The target was a DUF779 domain-containing protein from Ideonella, with the sequence: MTDVPRVVATEAARALLARLRAKHGEILIYQSHGCCDGSTPMAFKPTELNLGKDDLRYGEIDGTPLWMGRTQVDYTIGTQLILDVGQGSLGTFSLEDGEGQHFKTTSRAWTDQEFAWLRANPLE

The starting design was an 83-residue helical minibinder: SAMSRQSKEEIERLKEILIESFREELGENLPEAGAGRGAEVILDAVEAGEGTAEQMIARLRERFPAMPEERLEVIRRILRRLQ

The predicted pose of the binder on its target:
Amino acid sequence: MTDVPRVVATEAARALLARLRAKHGEILIYQSHGCCDGSTPMAFKPTELNLGKDDLRYGEIDGTPLWMGRTQVDYTIGTQLILDVGQGSLGTFSLEDGEGQHFKTTSRAWTDQEFAWLRANPLE
Amino acid sequence: SAMSRQSKEEIERLKEILIESFREELGENLPEAGAGRGAEVILDAVEAGEGTAEQMIARLRERFPAMPEERLEVIRRILRRLQ
Repeated sequence: MTDVPRVVATEAARALLARLRAKHGEILIYQSHGCCDGSTPMAFKPTELNLGKDDLRYGEIDGTPLWMGRTQVDYTIGTQLILDVGQGSLGTFSLEDGEGQHFKTTSRAWTDQEFAWLRANPLE
Repeated sequence: SAMSRQSKEEIERLKEILIESFREELGENLPEAGAGRGAEVILDAVEAGEGTAEQMIARLRERFPAMPEERLEVIRRILRRLQ
């Protein structure tokens, strides 16, 4: 079995990320936790964040890393995270906010085979 | 010099106040990194001699053209309290 990606993206999300990289250079995605409706992924330049021991590199999309807080991992790791795009600004000051768009997530249940692979290959 | 060091400390203090105010009043979905990016726009305005809340809001509109007006109004109130 080949690697099982913990995070994937829709074509729209990949296109938005490519546009952001073209405008801003190197970027990352930070998945913040949220109340009631889940987390809000946001794009930043690496120099704009103070990532520490409480943050984990969860995966990547076309070479763009996705980070989240360690406490968030427990809520996320049970399904495949799917990065998507919504229209409109959430007023988050993130890079995609400047495009008048926002990232959002959906999820997919793992197959038994995928779950077995993930259990054998835990996050560090 | 002592003046330069004191000015840097005042700017850093203002940044932390802005971050704290933004996170408190714009909702718990705003991480420190986002609040920090917003605060930097305000600090850039201050360093350019743009000291009024309306000048700072104008710079935010340029940087974030789709930002909802109700969020800008919250930010405007924060900025006026700090002047």

The site combined a target loop bearing Gly91, Thr92 and Phe93 with the strand residues Met42 and Phe44 and the acidic helix residues Glu48 and Asp97. The binder gathered Phe22, Leu26, Leu30, Phe64, Met67 and Ile75 around target Phe93. Its Arg37 formed a salt bridge with target Glu48, and its Arg71 hydrogen-bonded to the backbone of target Gly91. All structures and effects described here were predicted by computation, not measured. Mutations always refer to the binder.

## Round 1: positions 38 and 64

Together, p.Gly38Leu and p.Phe64Leu were expected to weaken binding relative to the starting design. Binder Gly38, in helix 2, had grazed target Phe93, while the loop residue Phe64 had rested against target Phe93 and Asp97. The variant could not be placed reliably, so crowding at 38 and loss of the aromatic ring at 64 remained only possible causes. Neither mutation was kept.

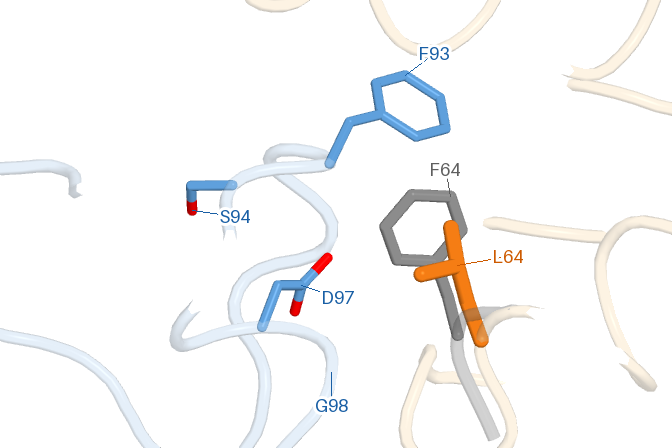
p.Phe64Leu on the earlier pose, with the old side chain gray, the new one orange, and target Phe93, Ser94, Asp97 and Gly98 blue. Only one of the repeated predictions is pictured each time, with dashes for its possible hydrogen bonds; some don't hold up in repeat predictions, and the text doesn't count them.

## Round 2: positions 34 and 68

The pair p.Gly34Arg and p.Pro68Asn rendered predicted binding far weaker and was discarded. Binder Gly34, in helix 2, had lain just within reach of target Phe44, Thr92 and Phe93, and the loop residue Pro68 had brushed target Ser89. No dependable complex emerged, perhaps because arginine needed more room than the glycine position offered.

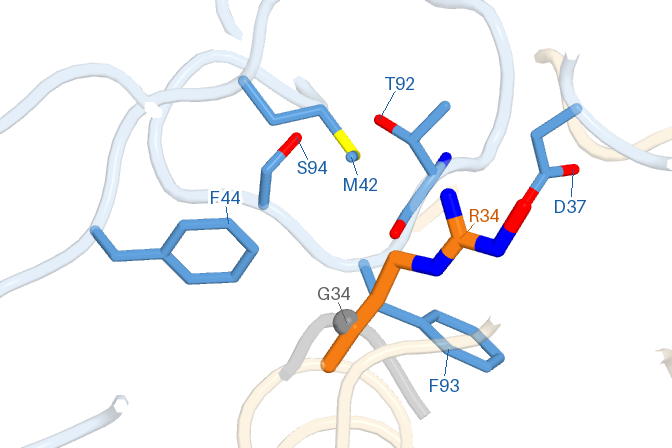
p.Gly34Arg with target Asp37, Met42, Phe44, Thr92 and Phe93.

## Round 3: positions 64 and 71

According to the prediction, the variant with p.Phe64Tyr and p.Arg71Lys bound far better than the starting design, and it became the best design so far. Binder Tyr64 preserved the ring contacts with target Phe93 and Asp97, reached Gly98, and added a hydrogen bond to the Phe93 backbone. In helix 4, binder Lys71 stayed against target Gly91 but bonded to the backbone of Leu90 instead. Binder Pro31 also exchanged target Ser32 for Phe44, and binder Pro68 settled against target Ser89.

Tyrosine offers a hydroxyl without giving up the aromatic ring, which plausibly suited a loop presenting both backbone and hydrophobic surface. Its contribution was not separated from that of the lysine.

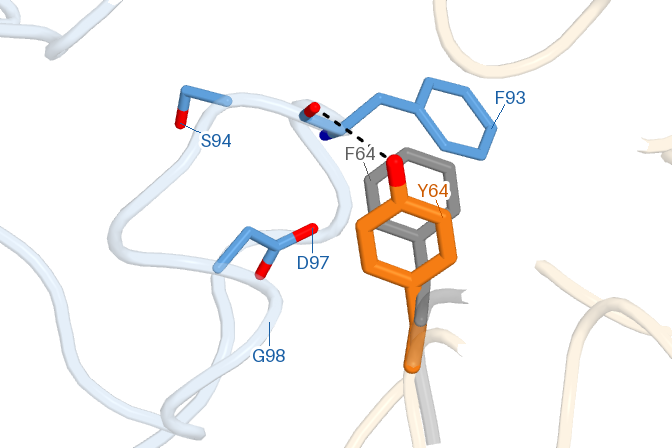
p.Phe64Tyr with target Phe93, Ser94, Asp97 and Gly98.

## Round 4: positions 20, 31, 34 and 64

With p.Glu20Arg, p.Pro31Tyr, p.Gly34Ala and p.Tyr64Phe in place, the binder was predicted to bind worse, and the set was dropped. Binder Tyr31 added target Tyr30, Ser32 and Leu49 to the proline's partners, binder Ala34 met target Phe44, and position 20 stayed out of contact. Binder Phe64, however, lost the backbone hydrogen bond and its hold on target Asp97 and Gly98. That loss may have outweighed the new packing.

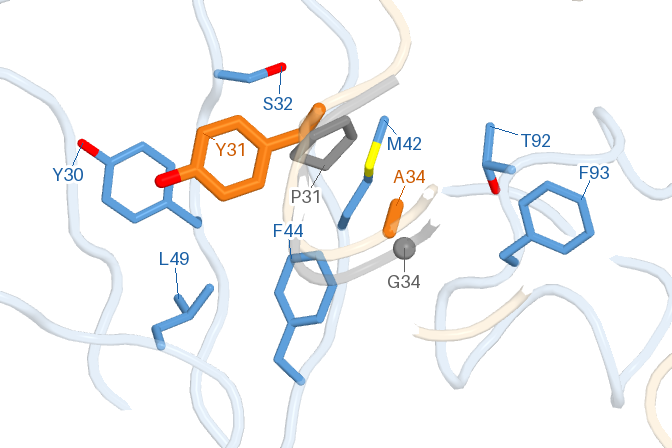
p.Pro31Tyr and p.Gly34Ala with target Tyr30, Ser32, Met42, Phe44 and Leu49.

## Round 5: positions 22 and 34

Set against the best design so far, the variant with p.Phe22Val and p.Gly34Met was far inferior in computed binding and was rejected. Binder Phe22, in helix 1, had only skimmed target Phe93, as had binder Gly34. The variant had no trustworthy placement to inspect, although the result again suggested little room for a long side chain at 34.

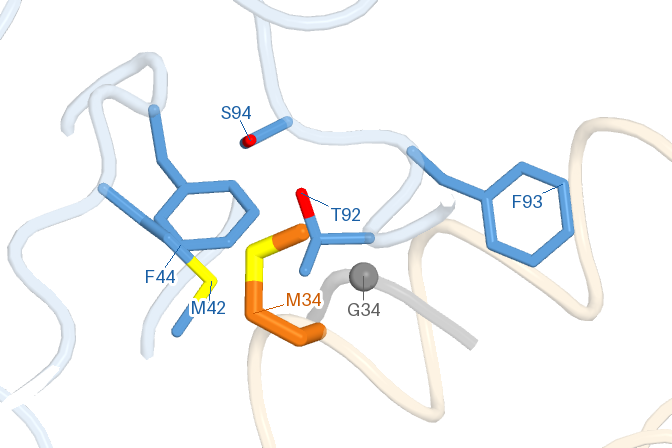
p.Gly34Met on the earlier pose, with target Met42, Phe44, Thr92 and Phe93.

## Round 6: positions 22, 29, 30 and 34

The mutations p.Phe22Asp, p.Asn29Asp, p.Leu30Lys and p.Gly34Lys were expected to weaken binding greatly and were not retained. In the binder's loop, Leu30 had leaned on target Thr92, and Asn29 had lightly met target Ser32, His33 and Met42. The new binding geometry was uncertain. Bringing charges close to the target's aromatic rings probably carried a cost, since burial strips charged groups of water.

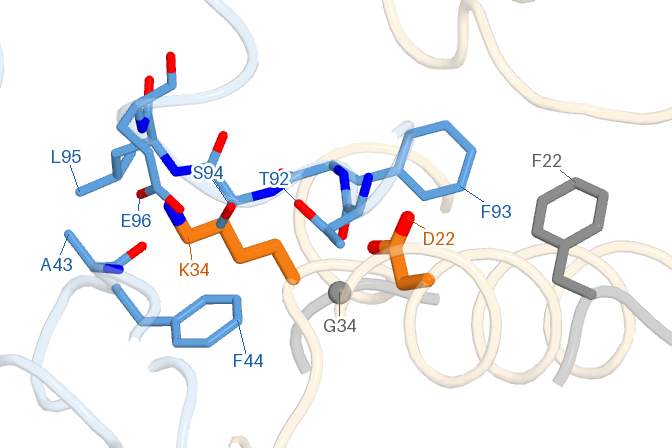
p.Gly34Lys and p.Phe22Asp on the earlier pose, with target Phe44, Thr92, Phe93 and Leu95.

## Round 7: positions 37 and 64

Combining p.Arg37Asn with p.Tyr64Phe made the modelled binding much weaker, and both were dropped. From helix 2, binder Arg37 had stretched across target Phe44, Glu48, Phe93 and Leu95, pairing with Glu48 and bonding to the Phe93 backbone. The shorter, neutral asparagine retained only the backbone bond, while binder Phe64 lost the one tyrosine had made. Both losses probably mattered.

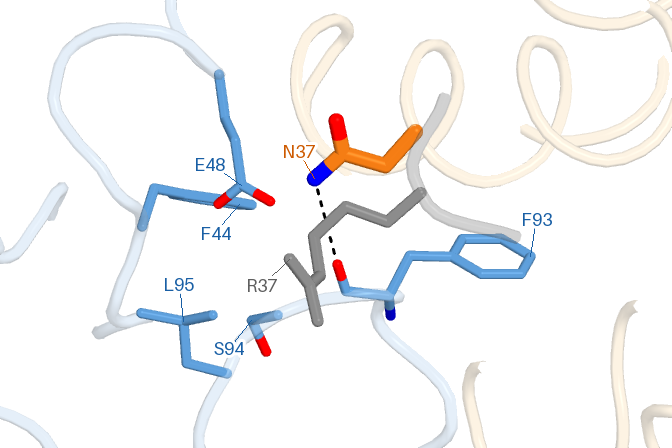
p.Arg37Asn with target Phe44, Glu48, Phe93 and Leu95.

## Round 8: positions 21 and 44

In the prediction, the variant with p.Ser21Glu and p.Asp44Glu bound better than the best design so far and replaced it. Neither position, in binder helices 1 and 2 respectively, held a lasting contact with the target before or after, so contacts did not explain the gain. Glutamate favors helices more than serine or aspartate does and may have steadied the fold.

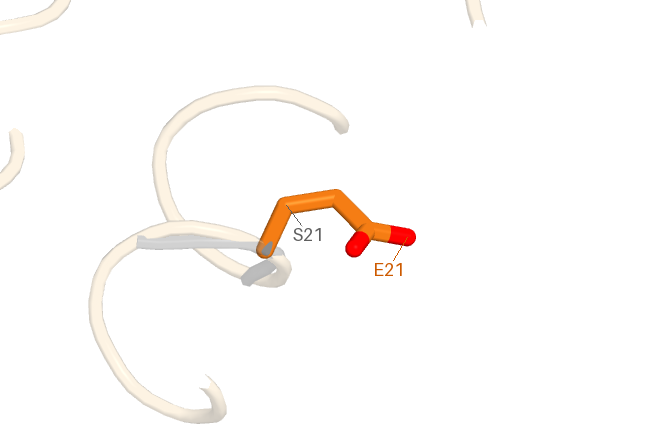
p.Ser21Glu, with no target residue near enough to be drawn.

## Round 9: positions 29, 64, 66 and 71

Once p.Asn29Ser, p.Tyr64Val, p.Ala66Leu and p.Lys71Ser were made, the binder was expected to bind far worse, and none was kept. Binder positions 29, 64 and 71 lost their respective hydrogen bonds to target His33, the Phe93 backbone and the Leu90 backbone. New packing, including binder Leu66 against target Gly100, apparently could not compensate for side chains too short to reach the old partners.

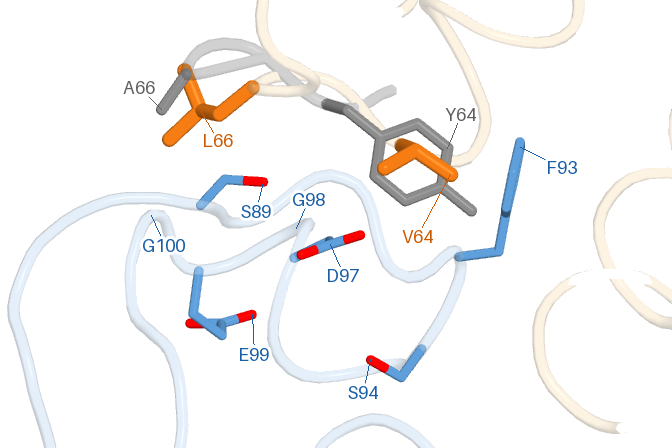
p.Tyr64Val and p.Ala66Leu with target Phe93, Asp97, Gly98 and Gly100.

## Round 10: positions 30 and 38

Compared with the best design so far, the variant with p.Leu30Ala and p.Gly38Glu showed far poorer predicted binding and was set aside. It found no convincing position on the target. Alanine shortened a side chain that had covered target Thr92 and Phe93, and glutamate introduced a charge where glycine had bordered the same ring. Either could have disrupted this hydrophobic patch.

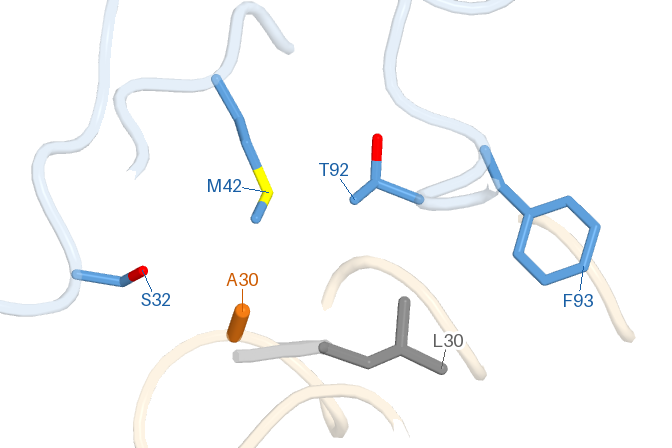
p.Leu30Ala on the earlier pose, with target Ser32, Met42, Thr92 and Phe93.

## Round 11: positions 5 and 51

The expectation for p.Arg5Pro with p.Gly51Pro was weaker binding, and the pair was discarded. Neither binder position, one in helix 1 and the other in a loop, engaged the target in either design, leaving no explanation in the contacts. Proline restricts the backbone and lacks an amide hydrogen, so it may have strained the binder itself.

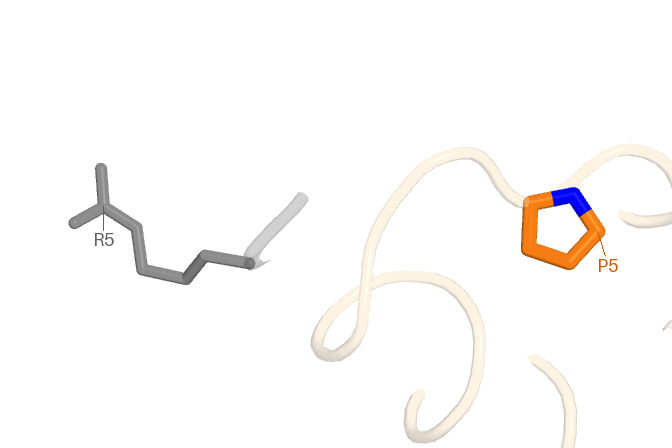
p.Arg5Pro, with the old binder laid onto the new pose and no target residue close enough to draw.

## Round 12: positions 29 and 60

The pair p.Asn29Gln and p.Leu60Met left predicted binding about the same, and the best design so far stood. Binder Gln29 gave up the hydrogen bond to target His33 for glancing contacts nearby, whereas Met60, in binder helix 3, pressed more closely on target Phe93. The effects may have cancelled, or both may have been small.

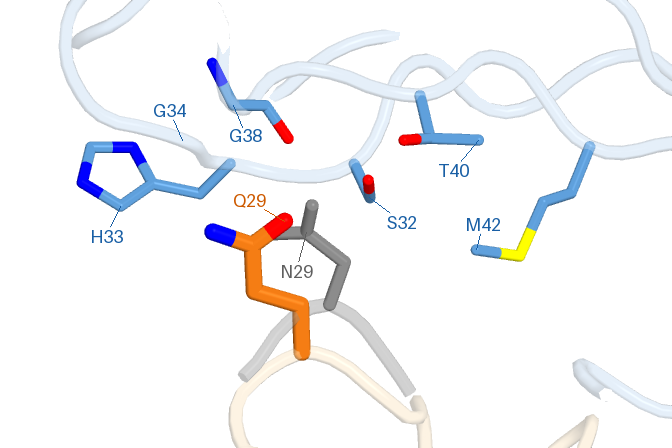
p.Asn29Gln with target Ser32, His33, Gly34, Gly38, Thr40 and Met42.

## Round 13: positions 37 and 66

As modelled, the variant with p.Arg37Leu and p.Ala66Gln bound far worse and was rejected. Binder Leu37 still touched target Phe44 and Glu48, but its hydrocarbon side chain could supply neither the salt bridge nor the backbone hydrogen bond. Binder Gln66 reached target Gly100, while the unchanged Tyr64 lost its bond to target Phe93. Packing alone seemed a poor substitute for these polar links.

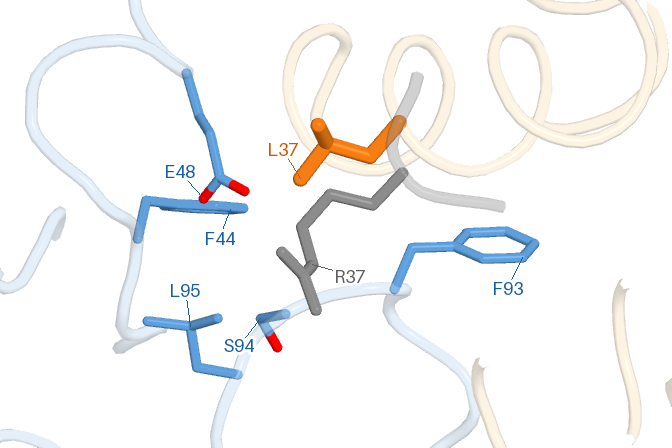
p.Arg37Leu with target Phe44, Glu48, Phe93 and Leu95.

## Round 14: positions 22, 37, 64 and 71

Given p.Phe22Glu, p.Arg37Asn, p.Tyr64Phe and p.Lys71Trp, the binder was predicted to bind far worse, and the set was dropped. It adopted a different pose, with its Asn37 against target Leu90 and Thr92, its Phe64 against target Phe44, Leu49 and Phe93, and its Trp71 on target Thr92. Binder Glu22 had no stable partner. The salt bridge and backbone bonds from these positions had vanished, suggesting that they had helped to set the orientation.

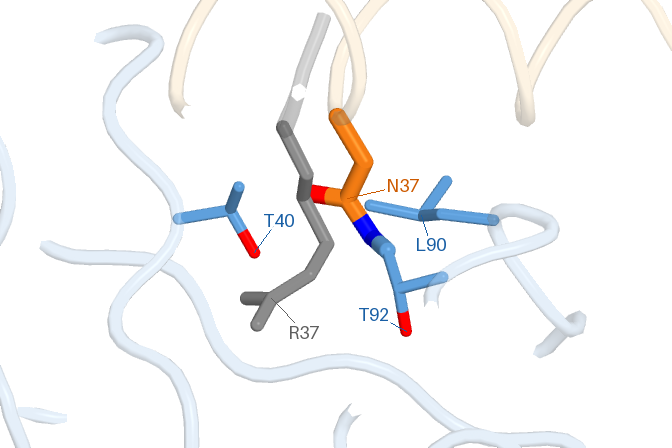
p.Arg37Asn with target Thr40, Leu90 and Thr92, the old binder laid onto the new pose.

## Round 15: positions 6, 20, 28 and 38

Weighed against the best design so far, the variant with p.Gln6Lys, p.Glu20Arg, p.Glu28Gly and p.Gly38Ala was superior in computed binding, and all four mutations were carried forward. Binder Ala38 rested on target Phe93, which glycine had only grazed, while binder Leu26 eased away from that ring. The other three mutated positions made no lasting contact. A methyl group may have filled a gap unsuited to leucine or glutamate, although its effect was not isolated.

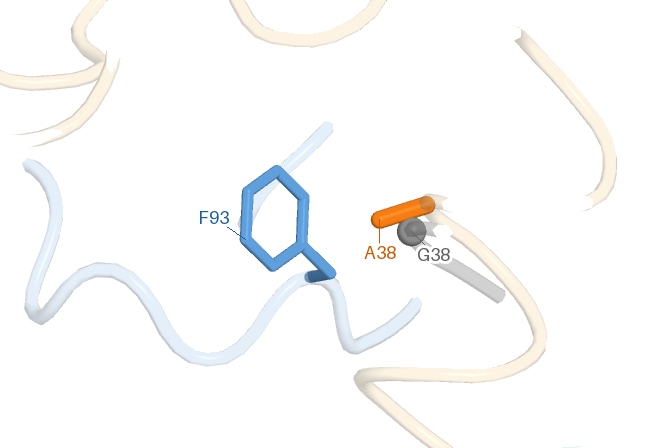
p.Gly38Ala with target Phe93.

## Round 16: positions 34, 37, 63 and 71

Together, p.Gly34Ala, p.Arg37Ile, p.Arg63Met and p.Lys71Ile were expected to weaken binding sharply and were not kept. No reliable arrangement was obtained. Binder Arg63, in helix 3, had merely brushed target Gly98. The likelier causes lay at 37 and 71, where isoleucine could not reproduce the polar links to target Glu48, Phe93 and Leu90.

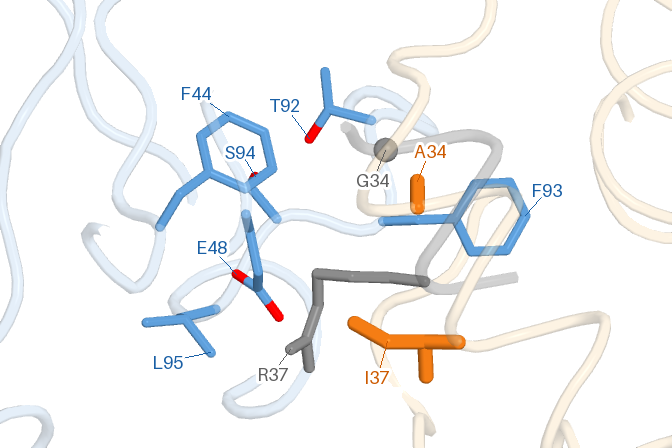
p.Arg37Ile and p.Gly34Ala on the earlier pose, with target Phe44, Glu48, Thr92 and Phe93.

## Round 17: positions 30, 37, 38 and 67

The set p.Leu30Met, p.Arg37His, p.Ala38Asn and p.Met67Gln rendered predicted binding far weaker and was discarded. The complex was too uncertain for its contacts to be read. Binder Ala38 and Met67 had both lain against target Phe93, where polar amides were probably unwelcome. Histidine, short and mostly neutral, was also unlikely to replace arginine opposite target Glu48.

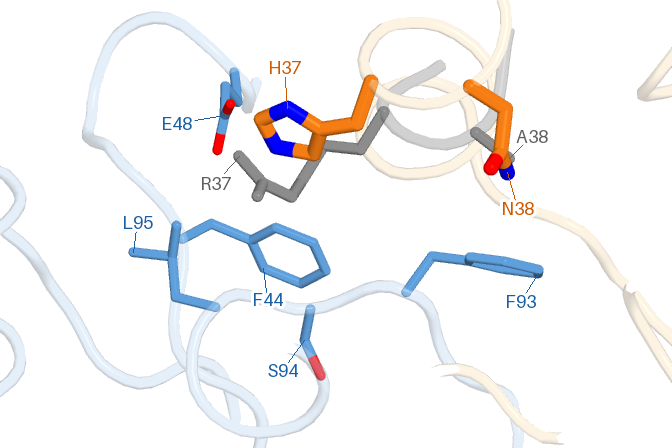
p.Arg37His and p.Ala38Asn on the earlier pose, with target Phe44, Glu48, Phe93 and Leu95.

## Round 18: positions 29 and 66

According to the prediction, the variant with p.Asn29Asp and p.Ala66Tyr bound worse, and it was not adopted. Binder Asn29 had by then been hydrogen-bonded to target Asp37. Aspartate lost that bond, possibly through repulsion between like charges. Binder Tyr66 spread over target Gly98, Glu99 and Gly100, and binder Lys71 gained a bond to the target Gly91 backbone, but binder Tyr64 lost touch with target Gly98.

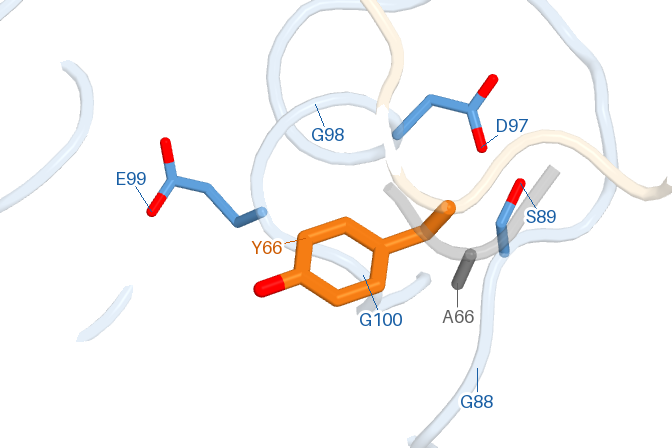
p.Ala66Tyr with target Ser89, Gly98, Glu99 and Gly100.

## Round 19: positions 26, 29, 30 and 31

With p.Leu26Val, p.Asn29His, p.Leu30His and p.Pro31Trp introduced, the binder was expected to bind far worse, and none was retained. Binder Leu26 had lightly touched target Phe93, and the loop that followed had engaged target Asp37, Thr92, Met42 and Phe44. The variant could not be positioned with confidence. Bulky rings and the loss of a rigid proline may have distorted that loop.

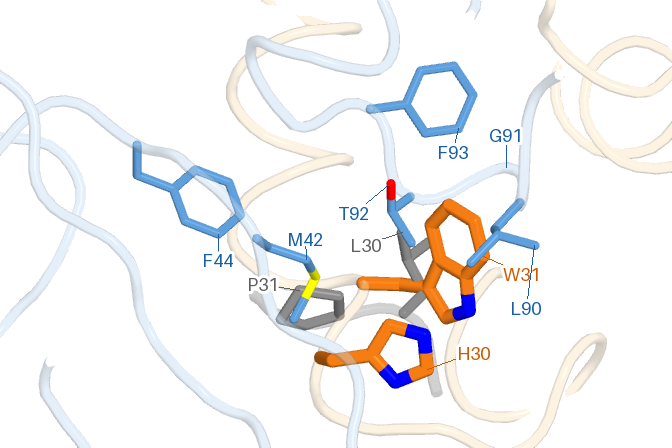
p.Leu30His and p.Pro31Trp on the earlier pose, with target Met42, Phe44, Thr92 and Phe93.

## The resulting design

The best design overall came from round 15 and was predicted to bind far better than the start. It carried p.Gln6Lys, p.Glu20Arg, p.Ser21Glu, p.Glu28Gly, p.Gly38Ala, p.Asp44Glu, p.Phe64Tyr and p.Arg71Lys.

Its sequence was: SAMSRKSKEEIERLKEILIREFREELGGNLPEAGAGRAAEVILEAVEAGEGTAEQMIARLRERYPAMPEEKLEVIRRILRRLQ

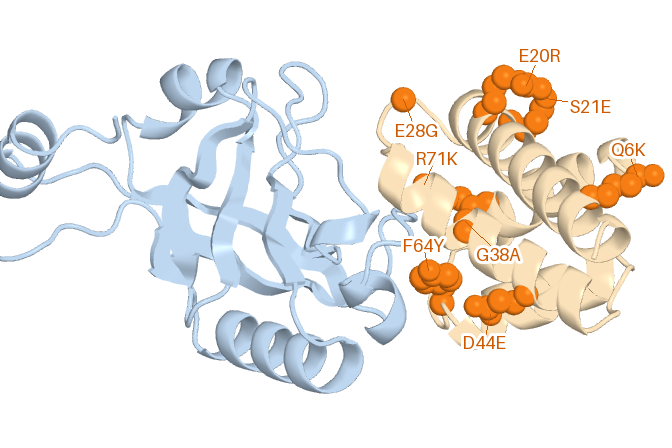
The whole final complex, with the target pale blue, the binder pale orange, and side chains that differ from the start as orange spheres.

The predictions favored a binder that surrounded target Phe93 with nonpolar surface and hydrogen-bonded to the nearby backbone. Binder Arg37 supplied both, along with a salt bridge to target Glu48, and binder Tyr64 supplied a ring and a backbone bond. Every variant that replaced either fared worse, though always with other mutations present. Binder Lys71 bonded to the backbone of target Leu90, while binder Ala38, Met67 and Ile75 lined the Phe93 ring. Binder Leu30, Pro31 and Ala33 covered the target's Thr92, Met42, Phe44 and Leu49, and the neutral amide of binder Asn29 met target Asp37.

The predictions also favored keeping the contact face of helix 2 compact around Arg37, with glycine at 34 and alanine at 38. They disfavored variants with long or polar side chains at those two positions, replacements for Leu30, prolines at 5 and 51, or extra packing gained at the expense of the salt bridge and backbone hydrogen bonds.